# Fitting a nanobody to the helical face of an alkaline-shock protein

This site on an alkaline-shock protein from Bacillota posed a mixed chemical problem. Greasy helical side chains lay beside charged groups and backbone carbonyls, so a binder had to cover nonpolar surface without leaving polar atoms unpaired.

Target sequence: MKKLLGNNTKGVTAYGDNVLFSIIQLATLEISGVDSLVGKGVKMNIAAGIVNVSVTIKVRADVSCADVAFRVQNNIKRTLETTTDFKAGTIDVNILGVEFKEYKDINTL

Starting nanobody: QVQLVESGGGLVQAGGSLRLSCAASGSTSGIRGMGWYRQAPGKQRELVAAITSSGKTLYADSVKGRFTLSRDNAKNTVYLQMNSLKPEDTAVYYCNVLVRRKYWGQGTQVTVSS

Backbone model:
């Protein structure tokens, strides 16, 4: 069965890029090791049924940045391609910072 | 495959409160996220609030501090407590659940009068 909103080259724009943004945000946040998004944390470009994504995150201090980035990339791709008719293009994961419990206070003291 | 039952909308004066609820039934194993979107006339549908299976939450900047999303996992139900309502909150509010695919409710109207 075809998804009701699966043809995002034309028809799904009625629900708008805001729904697509939120799908990518949720797919990023559900990954273990991701602490938070930086701001809205997502930029995207859609062309010819392909979604190119850049996410910006903070990760927990005790995780491999490369492992977290890989898992985020894979989950964004899978979520996009299972919930929409879009294909995932490039998925860049930018790690802006590492979150320690109160690490910011420690560093500023 | 997933049925969503929304309730709690209506007409309210500015500064007032409403509580929306959404119960999911059917093929609900493996729910990844639940939440609320809204669409005002002439505008795109936007996220209001959502919660992941791990309990992380998202709120639109325009509702932070005024709206609170909570979840009852045993009932597969989310509640949106909307306080300090403003006329710009007027919209159709749609429940949404993500399993393998996104499922949407029929929508509930929230109208905030001045």

All structures and effects on binding described here came from computation, not experiment. Numbering is sequential along each chain rather than by an antibody scheme, and mutations always refer to the binder.

Initially, the binder's framework covered target Val19 and Ser22, its CDR2 met target Gln25, Leu26 and Leu29, and its CDR1 reached target Glu30. Each variant was built on the running best and compared with it.

## R32E, T52F and L58V

Predicted binding was sharply reduced. Arg32 in CDR1 had formed a salt bridge with target Glu30 and hydrogen bonds to Asn75 and Thr79. Glutamate could repel Glu30, but the two CDR2 mutations came with it, and no reliable complex emerged to separate their effects.

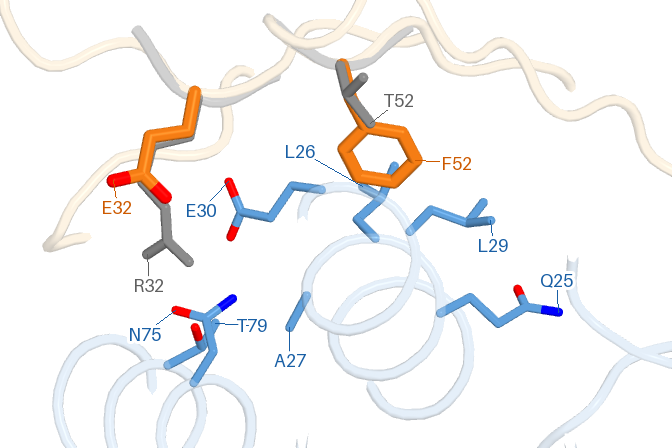
R32E and T52F, overlaid on the earlier pose near target Leu26, Glu30 and Thr79, with old side chains gray, new ones orange and target residues blue. Here and below, any dashes link polar atoms that lie close in one sampled model; some don't hold up in repeat predictions, and the text doesn't count them.

## R32T, L58F and R100K

This combination was predicted to be very harmful, and its placement was uncertain. Threonine could not reproduce Arg32's salt bridge, while phenylalanine enlarged a side chain already resting on the target helix. CDR3 Arg100 had bonded to target Thr82 through its backbone, which lysine could in principle preserve.

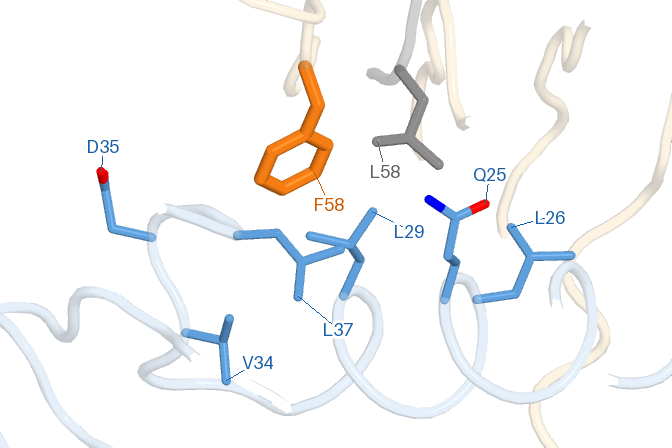
L58F beside target Gln25, Leu26 and Leu29.

## L58R

Predicted affinity was much lower. Binder Leu58 had nestled against target Gln25, Leu26 and Leu29, whereas the arginine variant found no dependable pose. A charged group probably suited this largely nonpolar patch poorly.

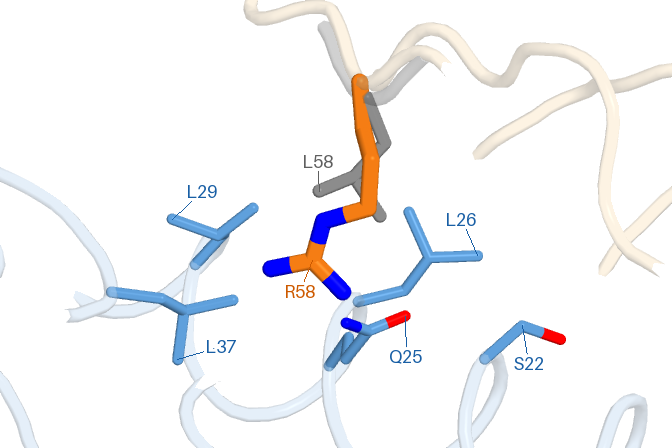
L58R, overlaid on the earlier pose near target Gln25, Leu26 and Leu29.

## R101D and K102P

Predicted binding improved greatly, making this CDR3 pair the running best. The pose shifted: Lys102 had lain against target Ile23, while Pro102 rested on Thr83. Asp101 only grazed target Thr82, much as arginine had. A stiffer or less positive loop may have helped, but neither mutation was tested alone.

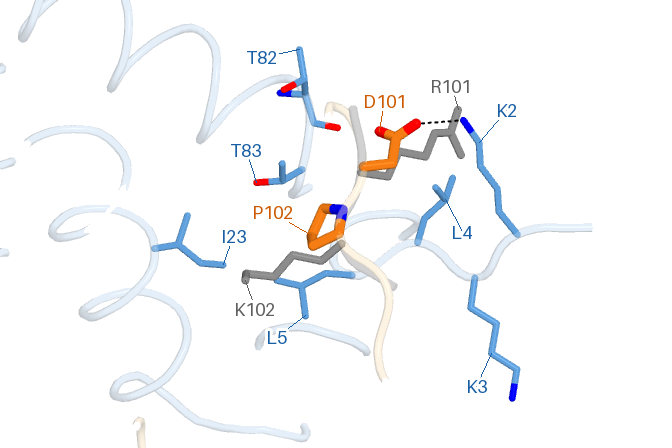
R101D and K102P near target Ile23, Thr82 and Thr83.

## K56R

Despite conserving charge, this CDR2 mutation was predicted to be very harmful. Lys56 had donated hydrogen bonds to the backbone of target Leu29, Ile31 and Val34. The variant could not be placed reliably, perhaps because a compact ammonium group fitted those carbonyls better than a broad guanidinium.

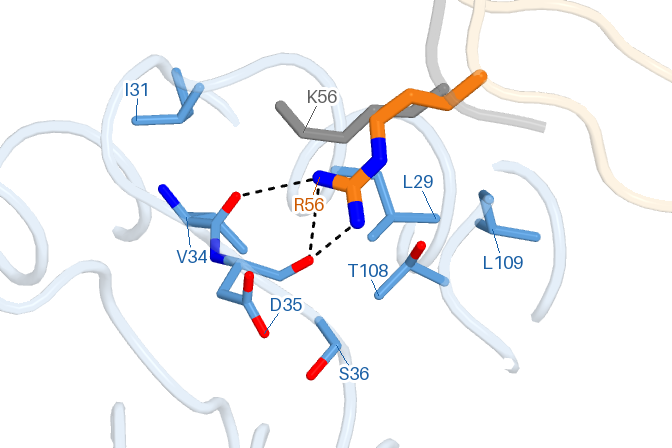
K56R beside target Leu29, Ile31 and Val34.

## K56S and Y103F

Modelled affinity fell steeply, with no convincing complex. Serine was probably too short to reach the target backbone that Lys56 had held. CDR3 Tyr103 had made no persistent contact, though an indirect effect of changing it remained possible.

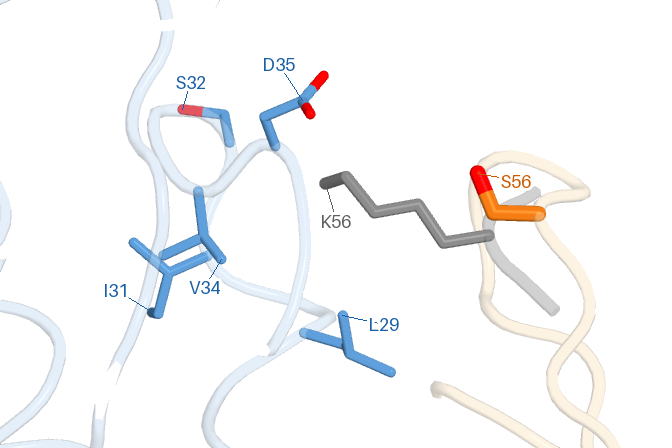
K56S, overlaid on the earlier pose near target Leu29, Ile31 and Val34.

## R32H

Histidine reduced predicted binding considerably. It touched and hydrogen-bonded to target Glu30, but lost arginine's salt bridge and its contacts with Thr79. A shorter, mostly neutral side chain apparently could not span both partners.

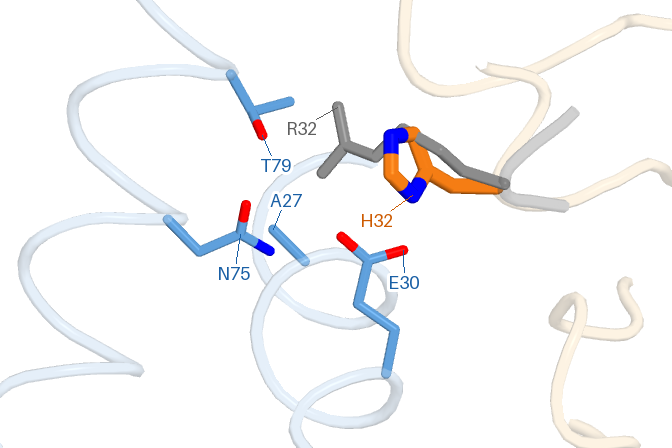
R32H near target Glu30 and Thr79.

## R32H, T52V and Y103L

Predicted affinity was lower. In a shifted pose, His32 only brushed target Glu30. Val52 kept threonine's contact with Glu30 but not Leu29, and Leu103 made no lasting contact. Binder Trp104 also left target Tyr15 and Val19, so the losses extended into the framework.

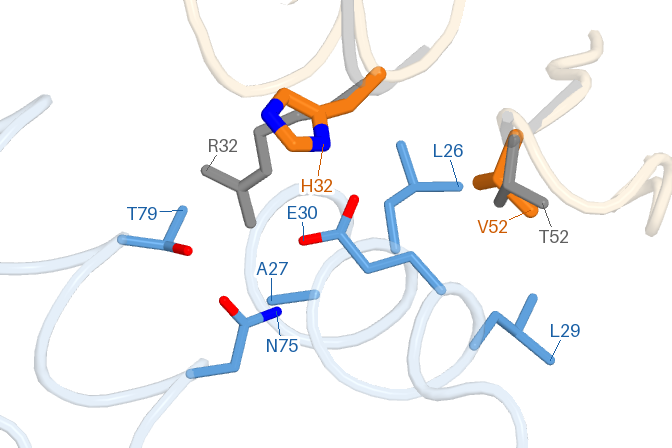
R32H and T52V near target Leu29, Glu30 and Thr79.

## A50Y

This CDR2 mutation was predicted to be helpful and joined the running best. Like alanine, tyrosine sat against target Leu26, although the pose moved. The ring plausibly covered more of that hydrophobic side chain.

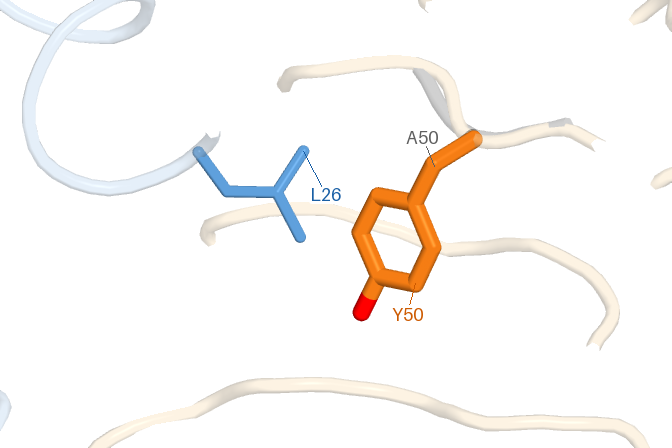
A50Y beside target Leu26.

## Y50R and D101T

Predicted binding was greatly reduced, and no trustworthy pose remained. Arginine replaced the ring beside target Leu26 with a charge, a likely mismatch. Binder Asp101 had only skimmed target Thr82, but its replacement could also have contributed.

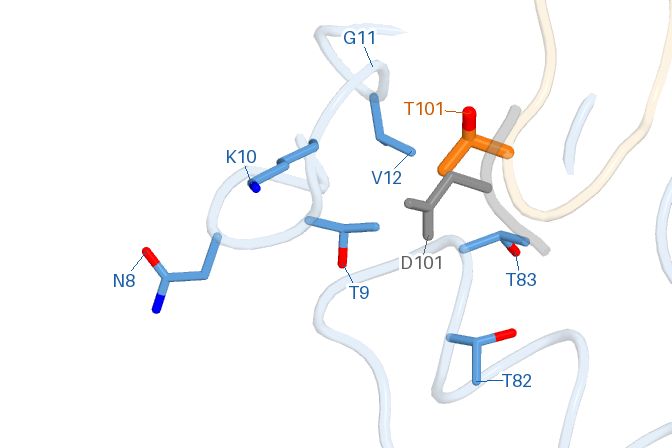
D101T near target Asn8, Thr82 and Thr83.

## G33Y

Computed affinity dropped sharply. CDR1 Gly33 had made no stable contact, whereas tyrosine met target Ile23, Leu26 and Glu30 and hydrogen-bonded to Glu30 and the Ala27 backbone. These contacts came in a different pose, suggesting that the new ring did not fit the existing arrangement, where binder Tyr50 already occupied Leu26.

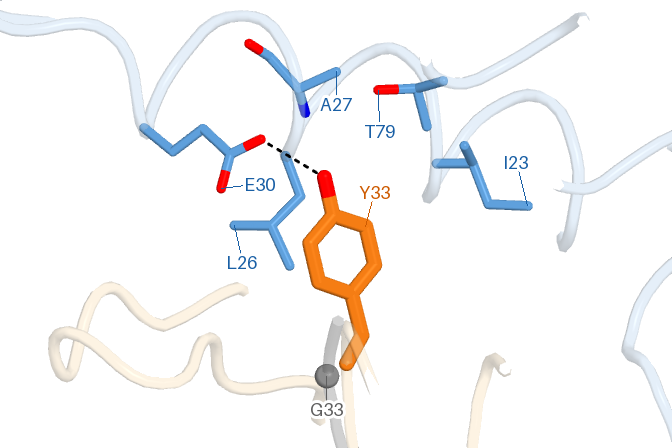
G33Y, with the old binder overlaid on the new pose, near target Ile23, Leu26, Ala27 and Glu30.

## G33Y, K56R and R100V

The trio was predicted to be harmful. Tyr33 again engaged target Leu26, Ala27 and Glu30. Arg56 did reach the target backbone here, bonding to Leu29, Val34 and Asp35 but not Ile31. Val100 loosened arginine's contact with target Thr82, and as the pose shifted, binder Arg45 left target Val19 and binder Pro102 left Thr83.

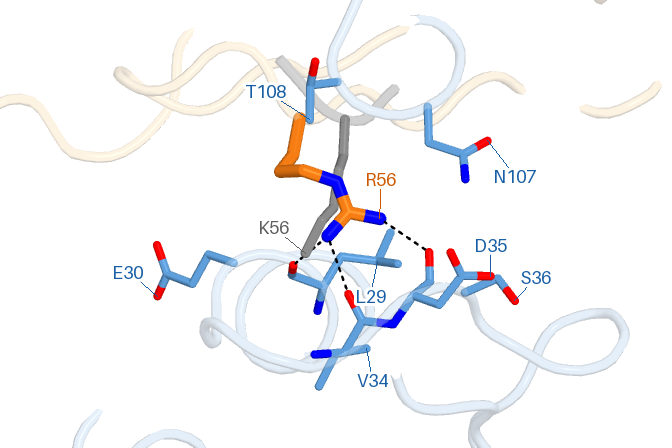
K56R near target Leu29, Val34 and Asp35.

## G33Y, Y50A and R100V

Predicted binding improved, and all three mutations entered the running best. Tyr33 and the restored Ala50 both contacted target Leu26, while Val100 only skimmed Thr82 and Thr83. The gain came even though binder Tyr37 lost its hydrogen bond to target Ser22 and Arg32 its packing on Thr79. Shrinking position 50 may have made room for Tyr33, though no variant isolated that step.

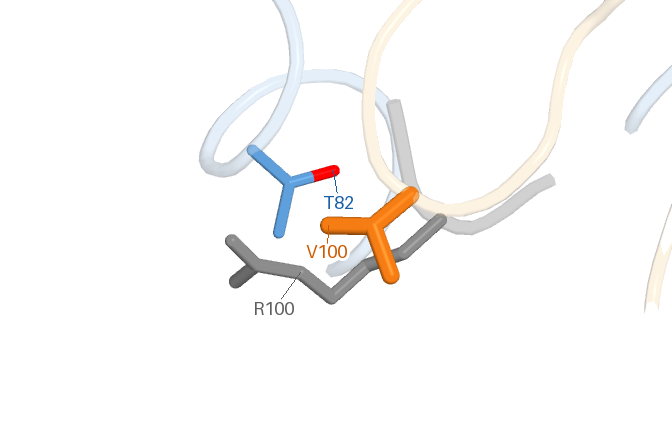
R100V beside target Thr82.

## R32H with Tyr33 present

Predicted affinity was lower. Histidine again traded the salt bridge to target Glu30 for a hydrogen bond and lost Thr79. The shifted binder gained hydrogen bonds through Ser53 and Ser54, but Lys56 released the target's Ile31 backbone. The new bonds apparently did not compensate.

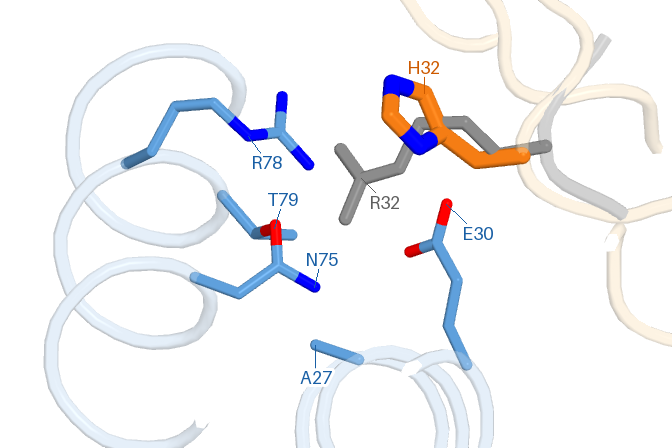
R32H near target Glu30, Arg78 and Thr79.

## V100H and D101L

Predicted binding was essentially unchanged, and the running best stood. His100 grazed target Thr82 and Thr83 as valine had, while Leu101 picked up target Asn8. These CDR3 positions seemed peripheral and fairly tolerant.

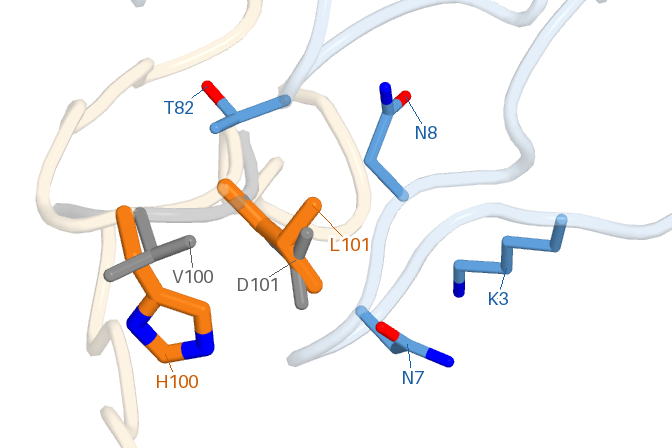
V100H and D101L near target Asn8 and Thr82.

## R32K and Y103W

The pair was predicted to be very harmful. Lys32 kept the salt bridge to target Glu30 and the hydrogen bond to Thr79, and Trp103 made no steady contact. However, the pose shifted: binder Tyr33 gained contacts with those same residues, while the framework lost packing on target Val19 and Ser22. Which mutation drove the movement was unresolved.

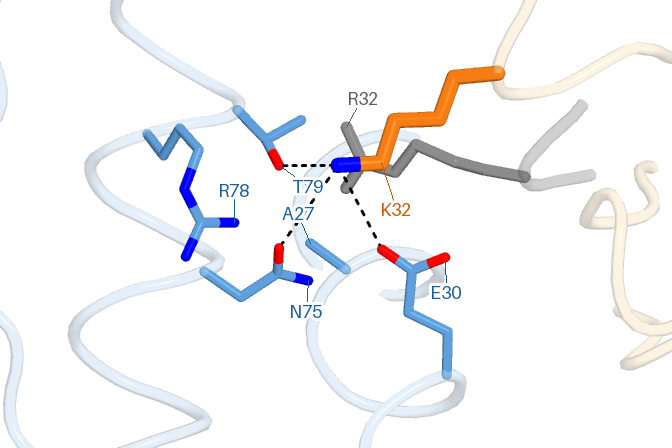
R32K near target Glu30 and Thr79.

## Y33K

Lysine lowered predicted affinity substantially and left the pose undetermined. It replaced a ring lying on target Leu26 with a flexible, charged chain, probably a poor partner for leucine.

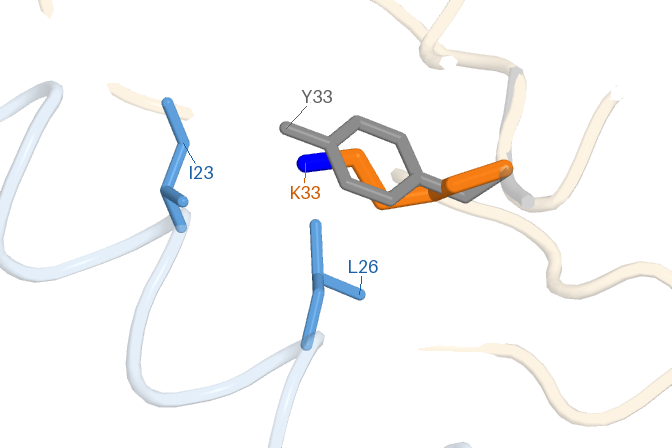
Y33K, overlaid on the earlier pose near target Ile23 and Leu26.

## Y33P

Predicted binding was reduced, although less than with lysine. Proline kept contact with target Leu26 and added Glu30, and binder Tyr37 regained its hydrogen bond to target Ser22. The contacts did not explain the decline.

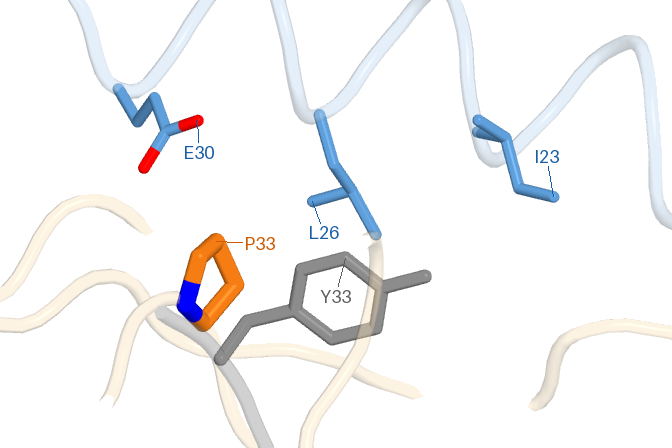
Y33P near target Ile23, Leu26 and Glu30.

## The resulting design

The best design overall carried G33Y, R100V, R101D and K102P. Its interface was modelled with confidence, and its predicted binding was far better than the starting nanobody's.

Final sequence: QVQLVESGGGLVQAGGSLRLSCAASGSTSGIRYMGWYRQAPGKQRELVAAITSSGKTLYADSVKGRFTLSRDNAKNTVYLQMNSLKPEDTAVYYCNVLVVDPYWGQGTQVTVSS

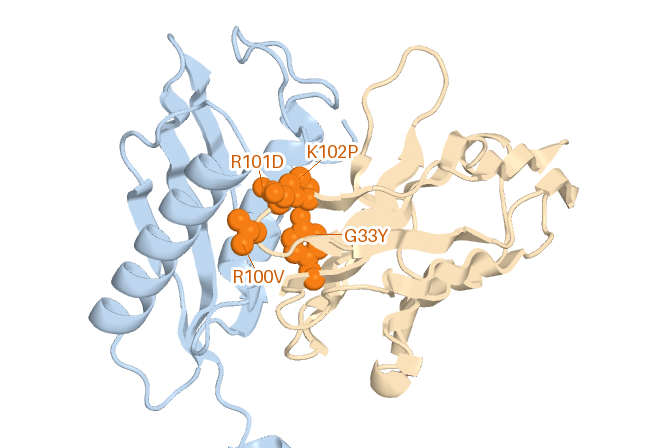
The final complex, with the target pale blue, the binder pale orange and side chains that differ from the start as orange spheres.

## What the target asks of a binder

The predictions favored two long, positive binder side chains: Arg32, spanning target Glu30 and Thr79, and Lys56, bonding to the backbone of target Leu29, Ile31 and Val34. Every variant replacing either fared worse, even with charge conserved.

Around target Leu26, they favored uncharged packing from Leu58 and a tyrosine at either binder position 33 or 50, with Tyr33 and Ala50 in the best design. In CDR3, they favored the loop containing Pro102, which rested on target Thr83, while positions 100 and 101 allowed some variation.

The unmutated framework completed the interface. Binder Tyr37, Arg45, Leu47 and Trp104 covered target Tyr15, Val19 and Ser22, while binder Gln44 and Asp61 paired with target Asn18 and Lys40, respectively.

The predictions argued against placing charges beside target Leu26, combining tyrosines at binder positions 33 and 50, or gaining loop contacts at the cost of framework packing.